# Minibinder designs against a Bacteroidota cytidylyltransferase domain

The target is a cytidylyltransferase domain-containing protein from Bacteroidota.

Target sequence: MDKIAFFLPARKGSERVKNKNTRSFAGIEGGLVENKIRQLLSTKHVDEIILSTNDEVCMEVAQKFTLDSRLRIVARPDNLCLSSTNLQDLICYVPTITDADHILWGHVTTPLAGANEYDKGIELYLSNFMKVMIHWLG

Starting binder sequence: MANKDKFKKDPLRFFTVDDSGTFAVGGEVKDGEVTLTAFSLNTGLPVTATVPFDDLTEDDIYDLIDLVSLIDDLN

All structures and changes in binding described here are predictions, not measurements.

## 1. F15V, D19E, F53L and L56P

Binder Phe15 sits in the first strand, pairing its backbone with target Ile103 and Trp105 and contacting Leu104, Gly121 and Tyr125. In the binder's loops, Asp19 grazes target Thr110 and Leu112, Phe53 lies against target Gln88, Ile91 and Cys92, and Leu56 meets target Leu87 and Gln88.

Together the swaps are predicted to be strongly deleterious, and no reliable complex emerges. Shrinking two aromatic residues and adding a proline could each contribute.

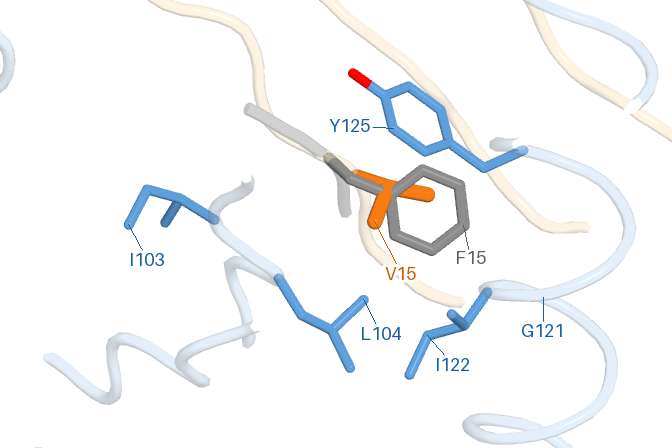
F15V near target Ile103, Leu104 and Tyr125, with the old side chain gray, the new one orange and target residues blue. Only one of the repeated predictions is pictured each time, with dashes for its possible hydrogen bonds; a bond that most other predictions lack is treated as absent in the text.

## 2. P46L

Binder Pro46, in a loop, rests on target Phe129. The swap is predicted to be neutral. Leucine only brushes target Met133 and Ile134, suggesting that the proline's contact is dispensable.

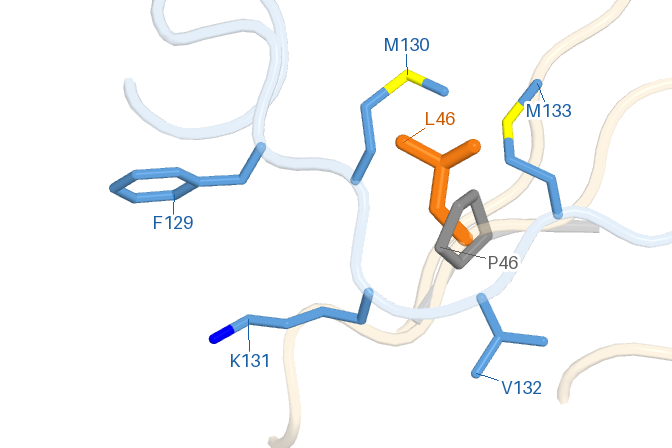
P46L beside target Phe129 and Met133.

## 3. L12V, D18T, L41I and I61A

Binder Leu12, in the first strand, contacts target Ile91 and Pro95, and loop residue Leu41 contacts target Glu117 and Lys120. Binder Asp18 skims target Thr110 and Ala113, while the binder's helical Ile61 skims target Leu87.

Predicted binding is essentially unchanged, although the binder shifts. Its Val12 keeps the same partners, Thr18 has none, Ala61 meets target Leu87, and Ile41 moves to target Leu124, Tyr125, Asn128 and Val132. Gains and losses may cancel.

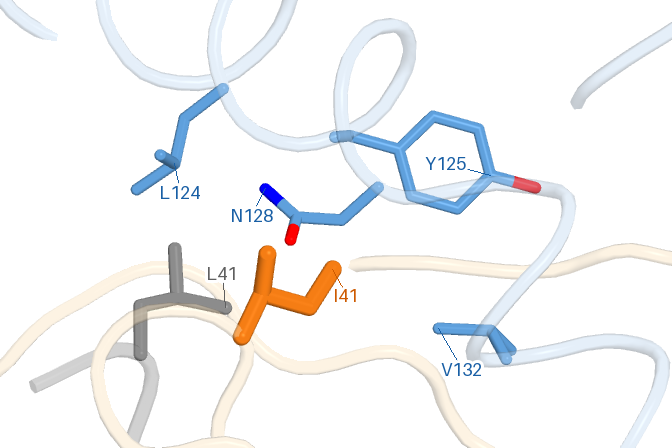
L41I near target Leu124, Tyr125, Asn128 and Val132, with the old binder overlaid on the new pose.

## 4. F15Y

This swap adds a hydroxyl to binder Phe15, whose ring lies against target Leu104, Gly121 and Tyr125. The predicted effect is neutral. Tyrosine preserves the strand pairing and contacts target Ile103, Leu104, Ile122 and Tyr125, so this site appears to accept either ring.

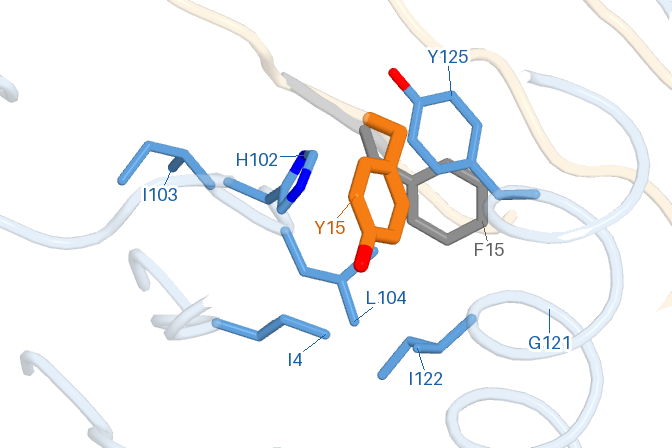
F15Y among target Ile103, Leu104, Ile122 and Tyr125.

## 5. S20R, L41F, L45F and D55Y

Of these binder loop residues, Leu41 engages target Glu117 and Lys120. Ser20 grazes target Leu112, Asp55 grazes target Gln88, and Leu45 has no consistent partner.

The design is neither a better nor a poorer predicted binder. Its Phe41 lies on target Lys120, Gly121 and Leu124, while the other new side chains touch the target lightly or not at all, which may be why the extra bulk adds nothing.

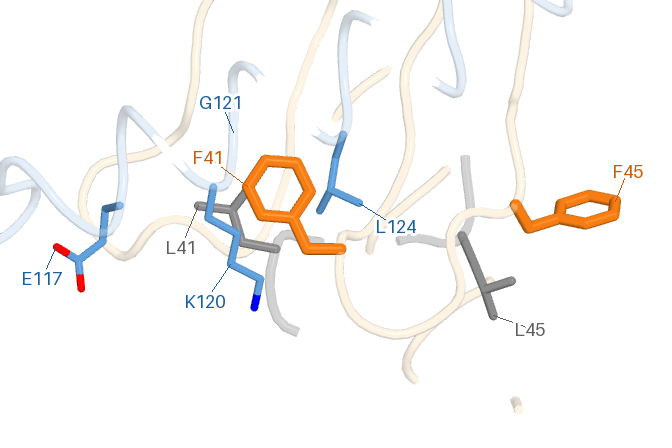
L41F and L45F, shown with target Glu117, Lys120, Gly121 and Leu124.

## 6. D19E

Binder Asp19 lies just within reach of target Thr110 and Leu112. Lengthening it is predicted to be neutral. Glutamate settles against target Thr110 as the binder shifts, and this swap alone evidently does not account for design 1.

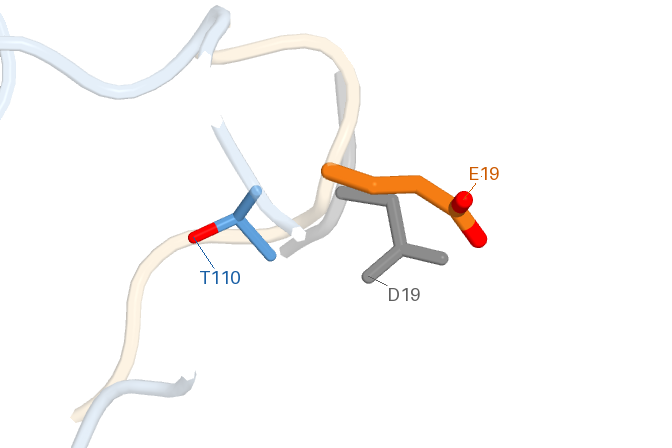
D19E next to target Thr110.

## 7. K9R

Binder Lys9, in a loop, forms a salt bridge with target Asp101. The swap leaves predicted binding about level. Arginine keeps the charge but finds no lasting partner, so the bridge probably contributes little.

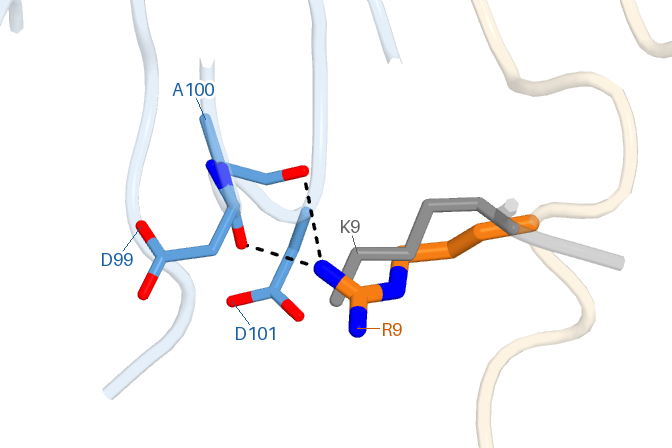
K9R near target Asp99, Ala100 and Asp101.

## 8. K8M

The neighboring binder residue, Lys8, leans on target Pro95 and Thr96. Methionine here is predicted to be neutral. It makes no persistent contact, implying that the lysine's contacts are also expendable.

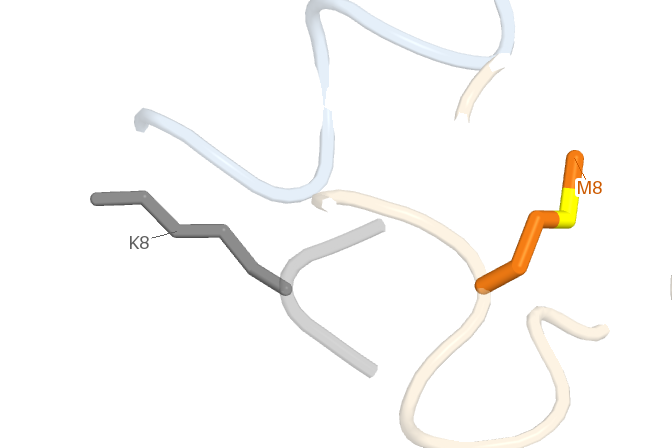
K8M with the old binder overlaid on the new pose and no target residue close enough to draw.

## 9. T16L, T48A, F53L and D55F

Binder Thr16 touches target Trp105 and hydrogen-bonds to its backbone, and binder Phe53 covers target Gln88, Ile91 and Cys92. Binder Asp55 only brushes target Gln88, and Thr48, in the binder's fourth strand, has no regular partner.

This combination is predicted to weaken binding and gives no trustworthy pose. Leucine cannot make threonine's side-chain hydrogen bond, and F53L also appears in design 1. Both swaps are suspects, but neither is isolated.

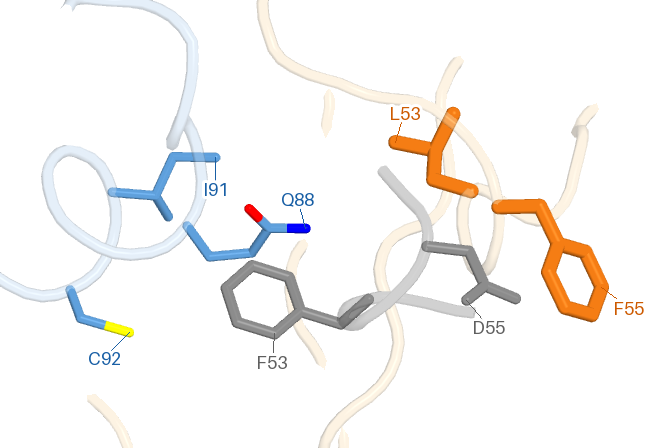
F53L and D55F near target Gln88, Ile91 and Cys92, with the variant overlaid on the earlier design's pose.

## 10. L41Q

Binder Leu41 contacts target Glu117 and Lys120, and its backbone hydrogen-bonds to the latter. Glutamine makes this design a much better predicted binder, and it becomes the parent sequence.

The new side chain hydrogen-bonds to the backbone of target Lys120 and rests on Leu124. Nearby, binder Phe14 gains target Ile103, and binder Phe15 gains target Ile4 and His102, while a few other strand contacts lapse. An amide can satisfy a backbone polar group as leucine, isoleucine and phenylalanine side chains cannot, which may help seat the binder.

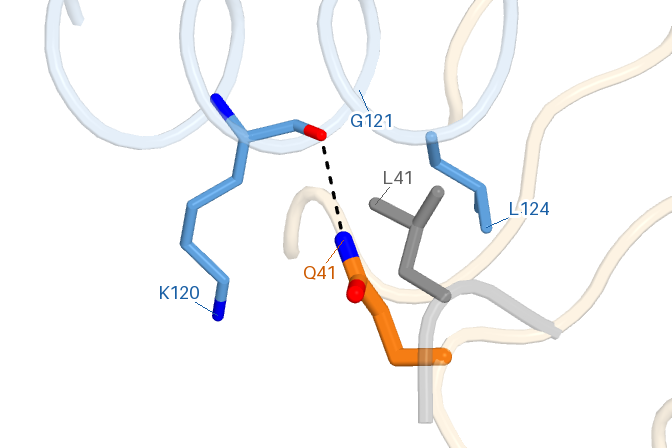
L41Q by target Lys120, Gly121 and Leu124, with the old binder overlaid on the new pose.

## 11. K6Q

Binder Lys6, in the N-terminal loop, has no stable contact with the target. The swap is predicted to be neutral relative to the new parent sequence. Glutamine merely grazes target Pro95, probably too lightly to matter.

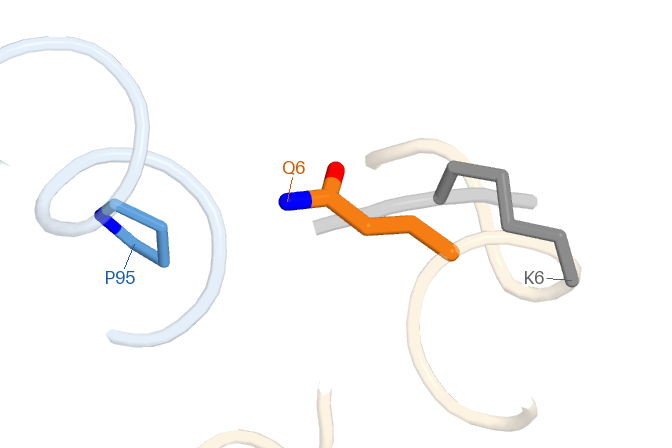
K6Q near target Pro95.

## 12. K9F, D19W, G26Y and D54Q

In the parent sequence, binder Lys9 hydrogen-bonds to the backbone of target Asp99 and touches Asp101, while binder Asp19 contacts target Thr110 and Ala113. Gly26, in the binder's second strand, skims target Tyr125, and the backbone of binder Asp54 bonds to target Gln88.

The design is a far poorer predicted binder, with no dependable bound structure. Three new aromatic side chains may crowd the interface, though no single swap can be blamed.

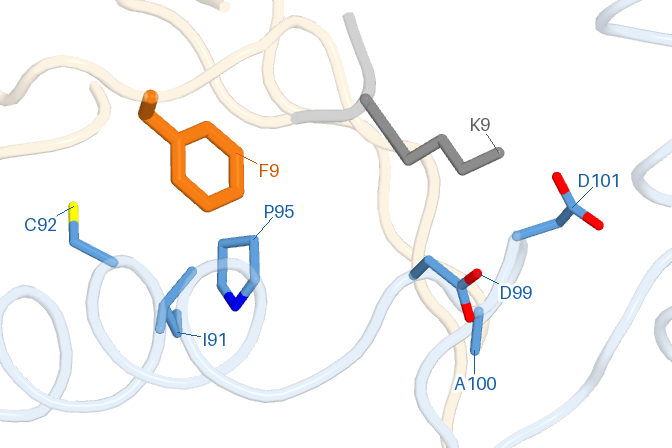
K9F near target Pro95, Asp99 and Asp101, with the variant overlaid on the earlier design's pose.

## 13. F14M

Binder Phe14, in the first strand, contacts target Ile91 and Ile103. Predicted binding holds steady with methionine. It keeps both partners and adds target Trp105, while binder Asp54 loses its bond to target Gln88. A flexible hydrophobic chain seems to serve as well as a ring here.

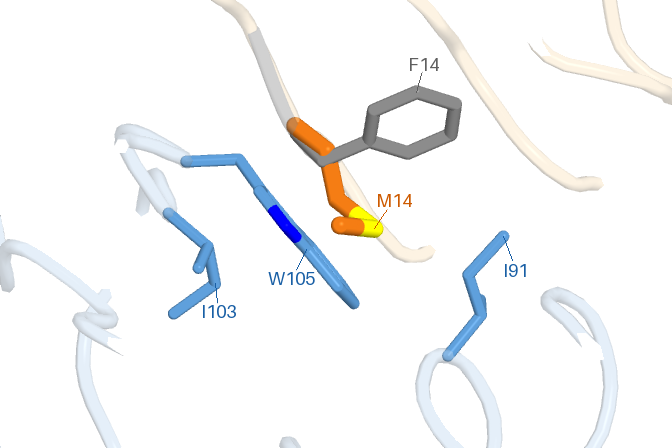
F14M against target Ile91, Ile103 and Trp105.

## 14. K6Q, L12M, V17I and G26A

Binder Lys6 has no steady partner. In the binder's strands, Leu12 contacts target Ile91 and Pro95, Val17 contacts target Gly121, and Gly26 lightly touches target Tyr125.

The set is predicted to be beneficial, and all four swaps join L41Q in the parent sequence. Binder Gln6 hydrogen-bonds to the backbone of target Cys92, and binder Met12 reaches target Ile91, Val94 and Ile103. Binder Ile17 fits among target Leu104, Tyr118, Gly121 and Ile122, and binder Ala26 rests on target Tyr125. Modest enlargements plausibly fill hydrophobic gaps, but the credit is shared, and K6Q alone is neutral in design 11.

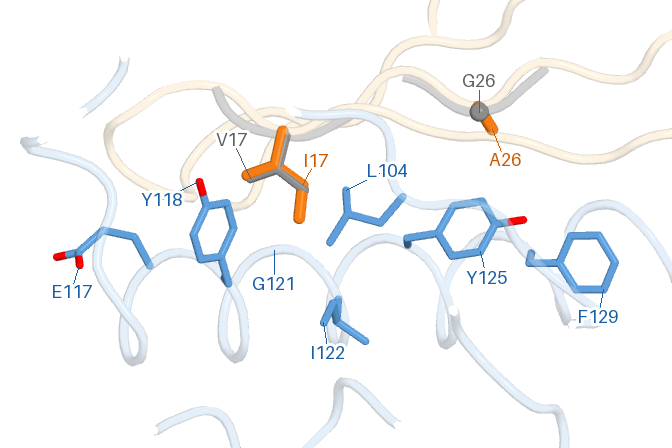
V17I and G26A with target Leu104, Tyr118, Gly121, Ile122 and Tyr125.

## 15. Q41L

Binder Gln41 hydrogen-bonds to the backbone of target Lys120 and contacts that residue and Leu124. Restoring leucine is predicted to weaken binding sharply.

Leucine touches target Glu117 and Leu124 but can hydrogen-bond to Lys120 only through its own backbone. Binder Phe15 also loses target Ile4 and His102. This mirrors design 10 and supports the preference for glutamine in a second background.

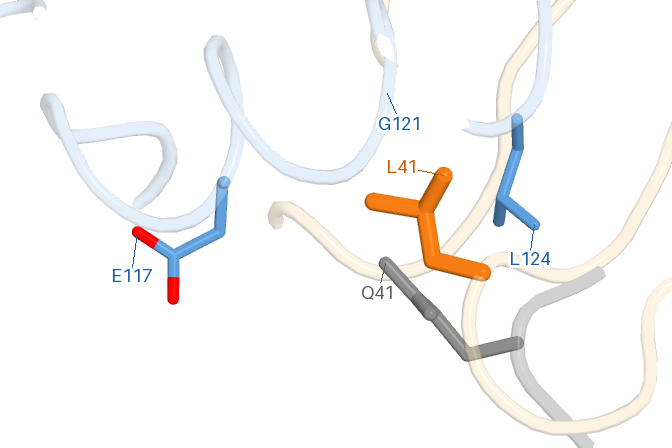
Q41L near target Glu117, Gly121 and Leu124, with the old binder overlaid on the new pose.

## 16. F23M

Binder Phe23, in the second strand, makes slight contact with target Leu124. The swap is predicted to be neutral, and methionine's contact is equally slight. The backbone of binder Ser20 now bonds to target Lys120, while binder Gln41 loses its bond there. That bond alone may therefore not explain glutamine's advantage.

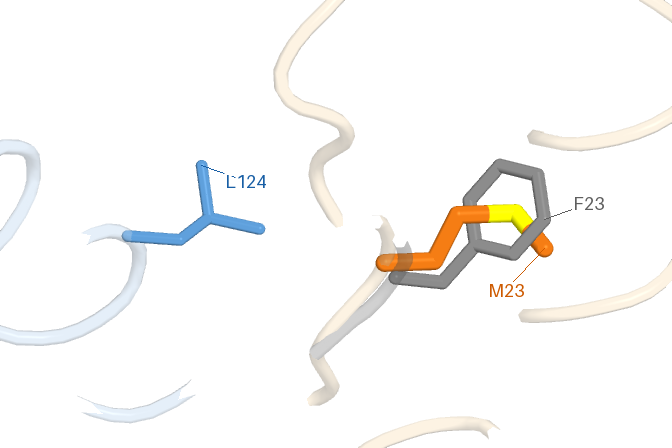
F23M beside target Leu124.

## The best design and what the predictions favor

Design 14 is the best overall. It carries K6Q, L12M, V17I, G26A and L41Q, and is a far better predicted binder than the starting sequence.

Final binder sequence: MANKDQFKKDPMRFFTIDDSGTFAVAGEVKDGEVTLTAFSQNTGLPVTATVPFDDLTEDDIYDLIDLVSLIDDLN

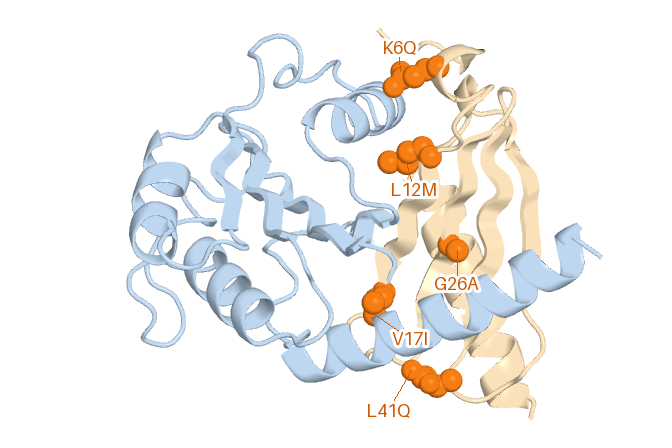
The final complex, with the target pale blue, the binder pale orange and side chains that differ from the start as orange spheres.

The predictions favor a binder strand that pairs with target Ile103 and Trp105 through the backbones of its Arg13 and Phe15, supported by Thr16's hydrogen bond. This strand presents hydrophobic side chains: phenylalanine or tyrosine at 15, phenylalanine or methionine at 14, and, in the best combination, methionine at 12 and isoleucine at 17.

Against the target helix bearing Lys120, Leu124 and Tyr125, the clearest preference is glutamine at binder position 41, accompanied by Phe39 and a small Ala26. On the other flank, binder Phe7, Phe53 and Leu56 cover the target helix running from Leu87 to Pro95.

The predictions argue against leucine at 41. They also suggest caution in shrinking binder Phe15 or Phe53, replacing Thr16, putting proline at 56, or adding aromatics at 9, 19 and 26, although those swaps appear only in combinations. Single swaps at peripheral binder positions such as 8, 23 and 46 offer no predicted gain.